Q: The target is a bacterial DUF4250 domain-containing protein: MAFENLSKMDPYILLSMVNMKLRDFDDHDLDSFCATYEINREELEKKLKDAGFEYDPETNQFKYNSL

The starting binder is a nanobody, numbered sequentially: QVQLVESGGGLVQPGGSLRLSCAASGSDIRYSAVGWYRQAPGKQRELVAHIFLNGNTEYADSVKGRFTISRDNAKNTVYLQMNSLKPEDTAVYYCNERRLLYDDGVYGYTSESESWGQGTQVTVSS

Predicted starting complex, target first:
Amino acid sequence: MAFENLSKMDPYILLSMVNMKLRDFDDHDLDSFCATYEINREELEKKLKDAGFEYDPETNQFKYNSL
Amino acid sequence: QVQLVESGGGLVQPGGSLRLSCAASGSDIRYSAVGWYRQAPGKQRELVAHIFLNGNTEYADSVKGRFTISRDNAKNTVYLQMNSLKPEDTAVYYCNERRLLYDDGVYGYTSESESWGQGTQVTVSS
Repeated sequence: MAFENLSKMDPYILLSMVNMKLRDFDDHDLDSFCATYEINREELEKKLKDAGFEYDPETNQFKYNSL
Repeated sequence: QVQLVESGGGLVQPGGSLRLSCAASGSDIRYSAVGWYRQAPGKQRELVAHIFLNGNTEYADSVKGRFTISRDNAKNTVYLQMNSLKPEDTAVYYCNERRLLYDDGVYGYTSESESWGQGTQVTVSS
């Protein structure tokens, strides 16, 4: 199952699914992740940022931005 | 234990206003996504409004422009201001809190980090 229709997904579910798959992804590289799962990186990042989360390359997770 | 206590429901005439409150204890709503849901008799529970950790909000199309969700961190309370109420808004309104967890290397929300209030009845009737 691909991440189809990102705009319609519940952002809580999206965050959890993406972070779980990122944990298991060997390359700590968001571009490679998005290419593998056929995700538009800009669309993903915008949707999660609107909910308060930004990608952290040190942990390979989307994390809460406390601003 | 996390508790969510809703209040502010009642009977109101069409066109009237109500302000619902969701007071949280045992959690810090600054670090939670909080939503209001509603369920009318014979219908599925539906999202009404969300407020995210960063203060951004989302609304169901049916309530946009009429309802406003807000947060008072000092009182650990989330509000739903409901204006221009219609008979179609009649439902039990539930507060939902989803606490951000970090578990097994994953930041996320799960059903286990979720709490629901008991609900407050809103009735819009002439």

Where do they meet?

A: The binder's CDR2 and CDR3 loops cover a target surface that includes helical Tyr12, Leu15, Ser16 and Arg23, and Phe53 and Tyr64 on strands. Every structure and binding effect here is computed, not measured.

Q: The first step puts proline in place of Val106, which rests against target Asn19, Met20 and Arg23. Is the predicted effect on affinity positive, negative or null?

A: Negative, with no reliable pose. Proline may constrain the loop unfavorably.

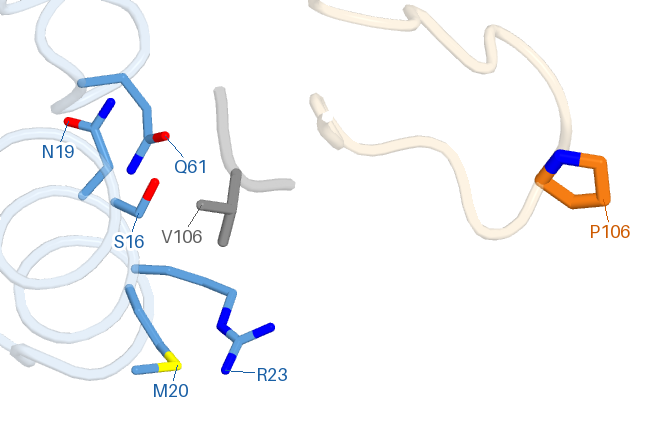
Proline (orange) in place of Val106 (gray), overlaid on the earlier pose, near target Asn19, Met20 and Arg23 (blue). Only one of the repeated predictions is pictured each time, with dashes for its possible hydrogen bonds; the text counts only contacts that most of the models share.

Q: Arg98 salt-bridges target Asp10 and touches Tyr12. Would predicted binding be better or worse with tyrosine in its place?

A: Worse, and the placement is uncertain. Neutral tyrosine cannot supply the charge pairing, which probably matters.

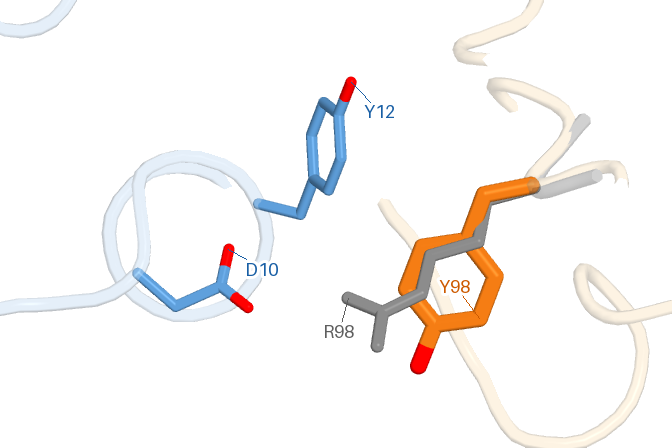
Tyrosine in place of Arg98, beside target Asp10 and Tyr12.

Q: Next come glutamate in place of Gly105, which grazes target Arg23 and Gln61, and glutamine in place of Val106. Do they make a weaker predicted binder?

A: Yes, weaker, with no dependable pose. Lost flexibility or lost nonpolar contact could be responsible.

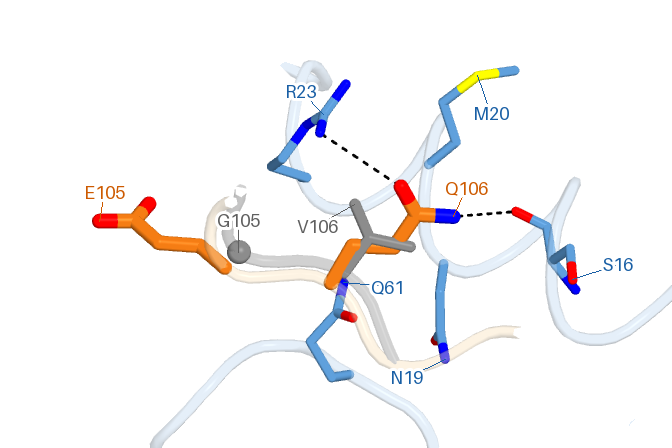
Glutamate at 105 and glutamine at 106, near target Met20, Arg23 and Gln61.

Q: Leu53 touches target Tyr64 and hydrogen-bonds to it through its backbone; Leu100 touches target Phe53. Is tryptophan in place of Leu53, with serine in place of Leu100, a predicted upgrade?

A: No, a downgrade, without a trustworthy pose. Tryptophan may crowd the site, or serine cover too little.

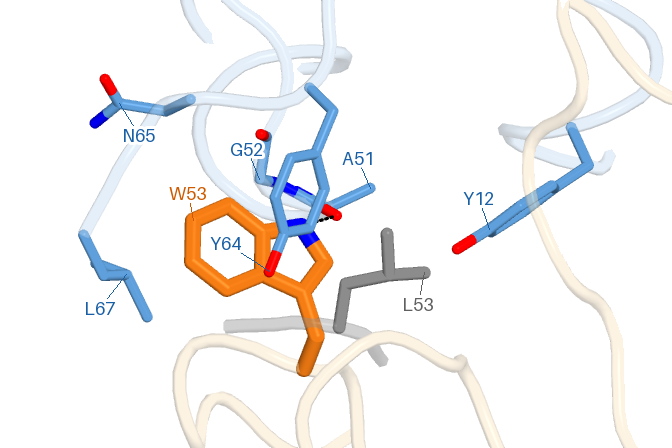
Tryptophan in place of Leu53, near target Tyr12 and Tyr64.

Q: Tyr109 contacts target Tyr12, Leu15 and Phe53, its backbone bonding to Ser16. Does predicted binding survive phenylalanine in its place, plus tyrosine in place of Leu100?

A: Yes, and it improves, making this the running best. Phe109 keeps those contacts, while Tyr100 adds target Leu15 and Tyr64 and hydrogen-bonds to Tyr64's backbone. That reach plausibly helps, though the edits are not separated.

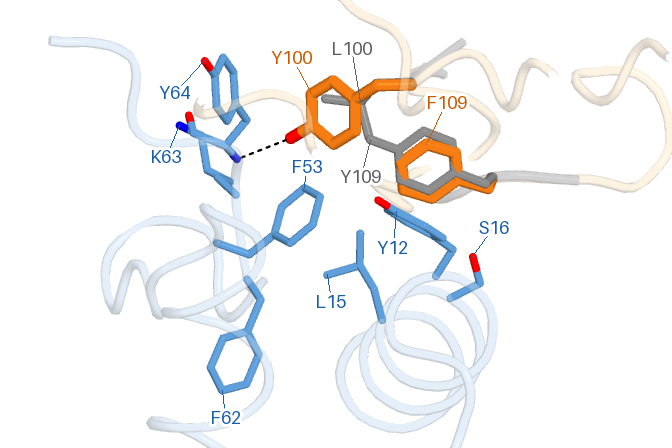
Tyrosine at 100 and phenylalanine at 109, among target Tyr12, Leu15, Phe53 and Tyr64.

Q: Asp104 holds target Arg23 by a salt bridge and a backbone hydrogen bond. Weaker or stronger in prediction: serine in its place, with lysine in place of Tyr100?

A: Much weaker, with no settled pose. Removing the acid and bringing charge onto a nonpolar patch could both hurt.

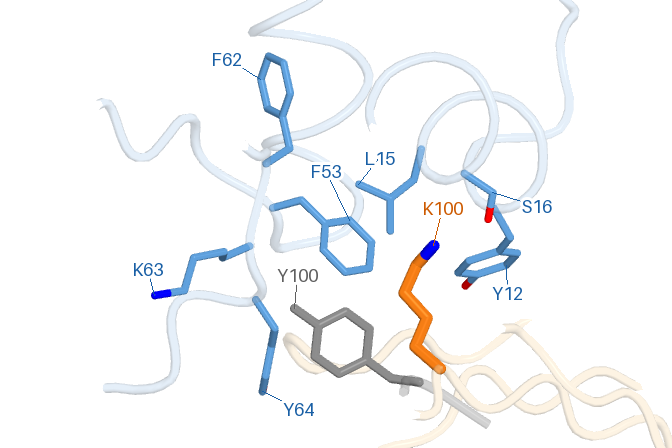
Lysine in place of Tyr100, overlaid on the earlier pose, near target Leu15, Phe53 and Tyr64.

Q: Is the predicted effect of tryptophan in place of Phe109, which meets target Tyr12, Leu15 and Phe53, positive, negative or null?

A: Strongly negative. Tryptophan keeps target Tyr12 and Ser16 but loses Leu15 and Phe53, and binder His50 leaves Tyr12. The larger ring probably fits poorly.

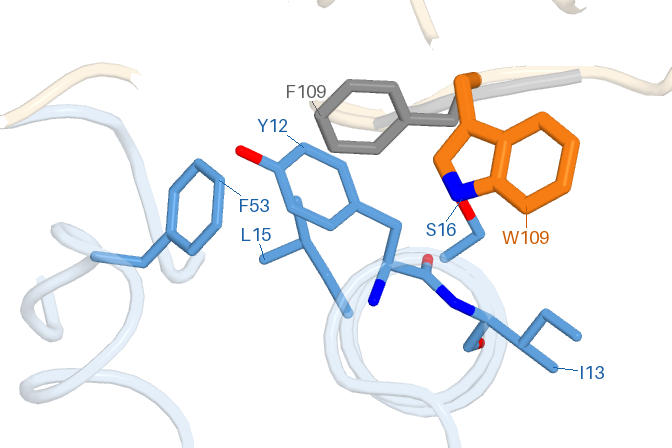
Tryptophan in place of Phe109, near target Tyr12, Leu15 and Phe53.

Q: Gly108 only brushes target Leu15 and Ser16. Would predicted binding be better or worse with phenylalanine in its place?

A: Much better; this becomes the running best. The ring lies against target Ser16, likely covering surface that glycine leaves bare. Binder His50 gains a hydrogen bond to target Tyr12, while binder Phe52 loses target Pro11.

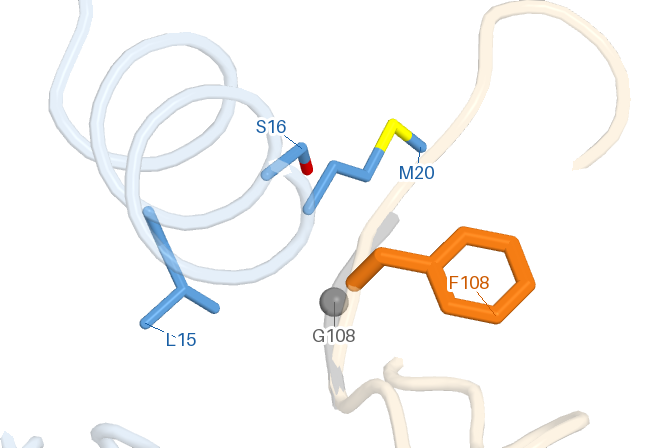
Phenylalanine in place of Gly108, near target Leu15, Ser16 and Met20.

Q: Leu53 and Tyr100 both contact target Tyr64. Do lysine in place of Leu53 and tryptophan in place of Tyr100 weaken predicted binding?

A: Yes, greatly, leaving the pose unresolved. Lysine adds charge beside aromatic rings and tryptophan lacks tyrosine's hydroxyl; either might be costly.

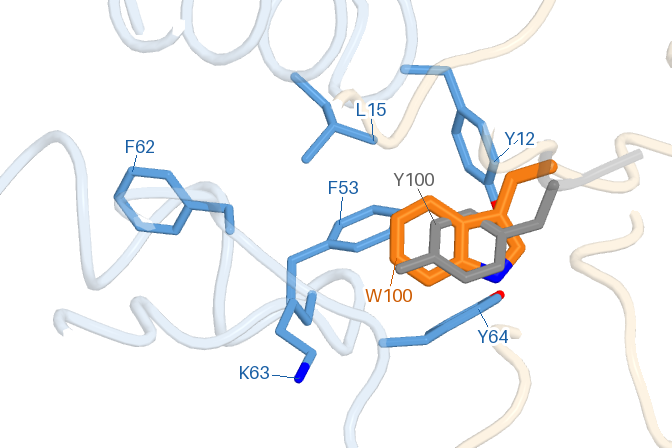
Tryptophan in place of Tyr100, near target Leu15, Phe53 and Tyr64.

Q: Is arginine in place of Asp104, target Arg23's partner, with serine in place of Phe109, on the nonpolar patch, a predicted upgrade?

A: No, a large downgrade. The salt bridge disappears, Ser109 misses target Leu15 and Phe53, and binder His50 releases target Tyr12. Like charges and an underfilled patch may both contribute.

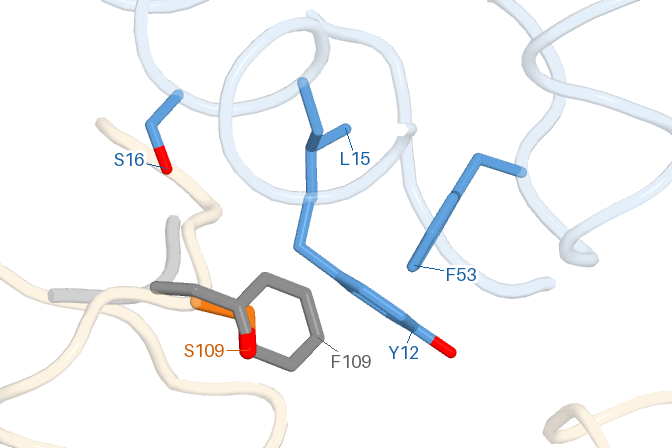
Serine in place of Phe109, near target Tyr12, Leu15 and Phe53.

Q: Does predicted binding survive threonine in place of Leu53 and tryptophan in place of Asp104, which bond to target Tyr64 and Arg23 respectively?

A: No, it weakens sharply. Thr53 touches target Tyr64 without the backbone bond, Trp104 hardly reaches Arg23, and binder His50 loses target Tyr12. The missing polar links are a likely cause.

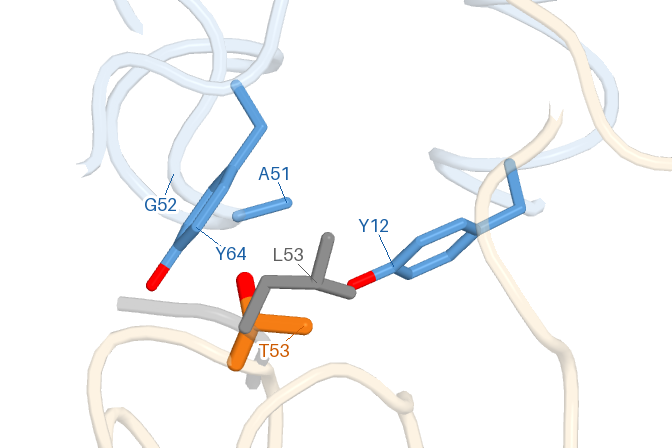
Threonine in place of Leu53, near target Tyr12 and Tyr64.

Q: Tyr100 and Phe109 share target Leu15 and Phe53. Weaker or stronger in prediction: isoleucine in place of Tyr100, with histidine in place of Phe109?

A: Weaker. Ile100 gains target Tyr12 but loses Tyr64, and His109 loses Leu15 and Phe53. Other contacts shift too, but histidine may be too polar here and isoleucine too short.

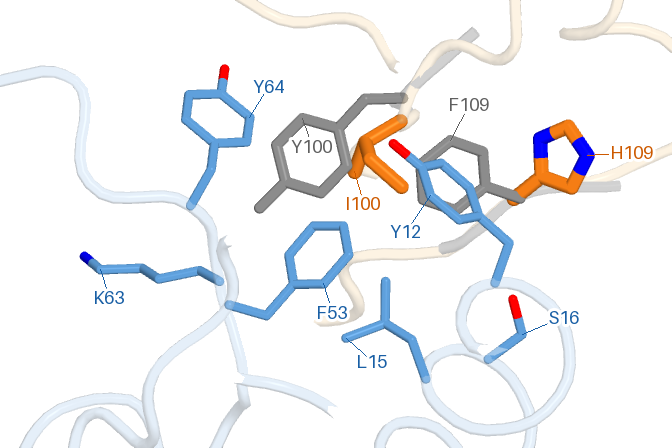
Isoleucine at 100 and histidine at 109, near target Leu15, Phe53 and Tyr64.

Q: Now histidine in place of Leu53, beside target Tyr64, and asparagine in place of Gly105, which skims Gln61. Is the predicted effect positive, negative or null?

A: Strongly negative. His53 bonds to the backbone of target Gly52 and Asn65, and Asn105 still skims Gln61. But binder residues 53 and 100 lose their hydrogen bonds to target Tyr64, and His50 loses Tyr12, perhaps outweighing the gains.

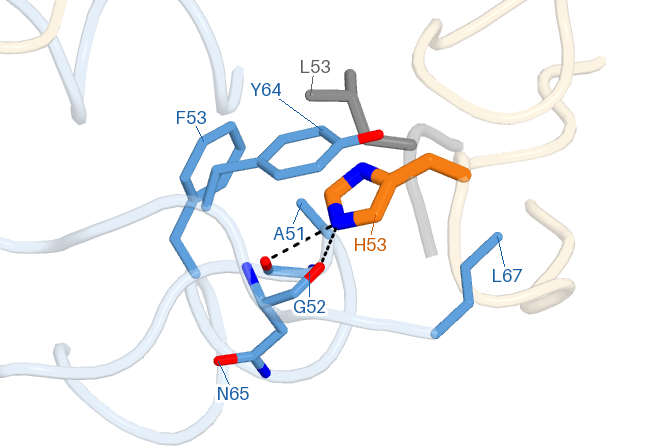
Histidine in place of Leu53, near target Gly52, Tyr64 and Asn65.

Q: Phe52 leans on target Tyr12 and Ala51. Would predicted binding be better or worse with glycine in its place, plus isoleucine in place of Leu53?

A: Better, so both enter the running best. Gly52 makes little contact, but Ile53 touches target Tyr12, Phe53 and Tyr64, its backbone bonding to both tyrosines. Binder Asn54 reaches target Ala51, though His50 loses its hydrogen bond. Removing the ring may let CDR2 settle closer; neither edit earns the credit alone.

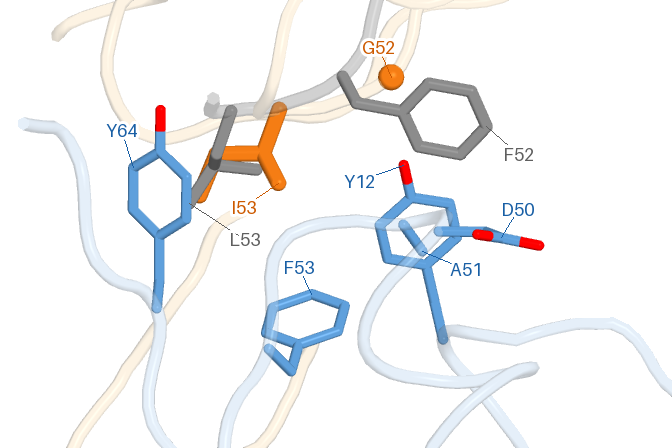
Glycine at 52 and isoleucine at 53, near target Tyr12, Ala51, Phe53 and Tyr64.

Q: Tyr100 bonds to target Tyr64, and Gly105 skims Gln61. Do leucine in place of Tyr100 and arginine in place of Gly105 make a weaker predicted binder?

A: Yes, weaker. Leucine touches target Phe53 and Tyr64 without the hydrogen bond, and arginine adds little. Binder Asp104 also loses its backbone bond to target Arg23, suggesting a disturbed loop.

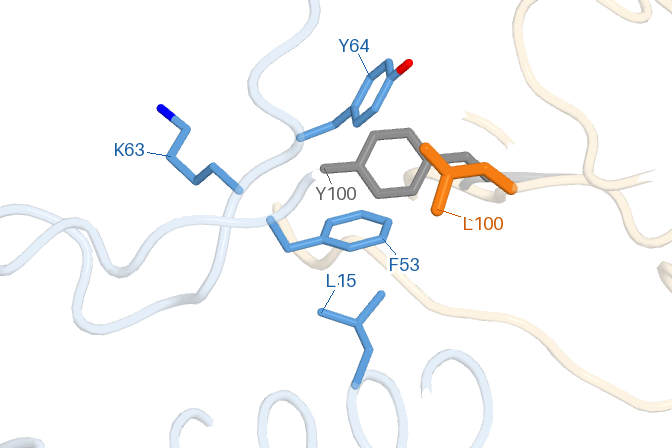
Leucine in place of Tyr100, near target Phe53 and Tyr64.

Q: Tyr107 touches target Gln61 and Lys63, its backbone bonding to Asn19 and Gln61. Is serine in its place, with phenylalanine in place of Ile53, between the target's tyrosines, a predicted upgrade?

A: No, a steep downgrade, with no credible pose. Phenylalanine may be too bulky, or serine too small.

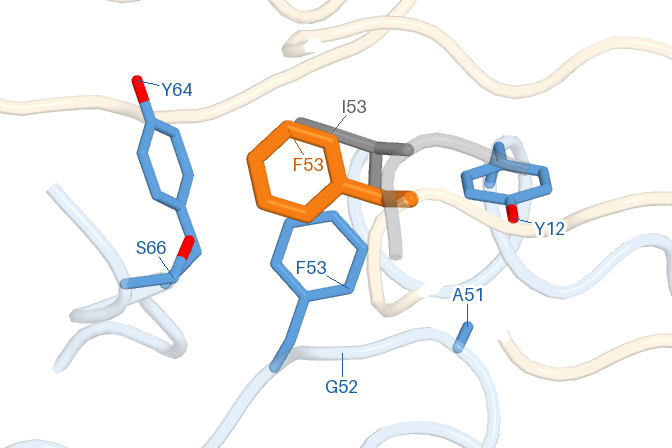
Phenylalanine in place of Ile53, near target Tyr12, Phe53 and Tyr64.

Q: Which design is best overall?

A: The one carrying Gly52, Ile53, Tyr100, Phe108 and Phe109, predicted to bind far better than the start, with a confidently modelled interface: QVQLVESGGGLVQPGGSLRLSCAASGSDIRYSAVGWYRQAPGKQRELVAHIGINGNTEYADSVKGRFTISRDNAKNTVYLQMNSLKPEDTAVYYCNERRYLYDDGVYFFTSESESWGQGTQVTVSS

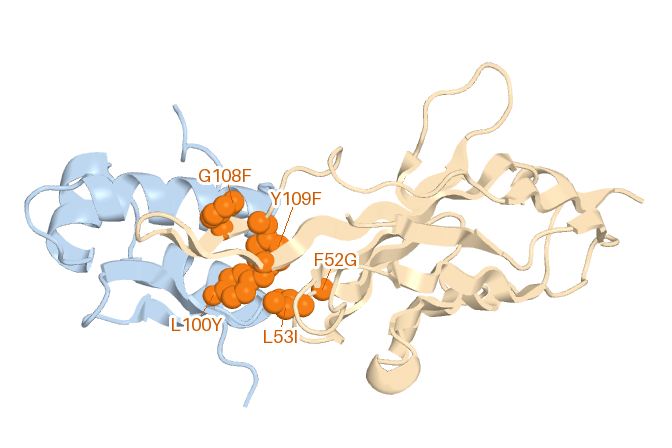
The final complex, target pale blue and binder pale orange, with side chains that differ from the start as orange spheres.

Q: What does this target want from a binder?

A: The predictions favor close-fitting hydrophobic cover over target Tyr12, Leu15, Phe53 and Tyr64. In the binder, that means isoleucine at 53 alongside glycine at 52, tyrosine at 100 bonding to the target's backbone, and phenylalanine at 109. Phenylalanine at 108, against target Ser16, is the clearest single gain.

They also favor keeping binder Arg98 and Asp104 opposite target Asp10 and Arg23, and retaining binder Gly105, Val106 and Tyr107, though the evidence for 104, 105 and 107 comes only from paired edits. They disfavor proline at 106, tryptophan at 109 and, again judging from pairs, aromatic or polar residues at 53 and small polar ones at 100 or 109.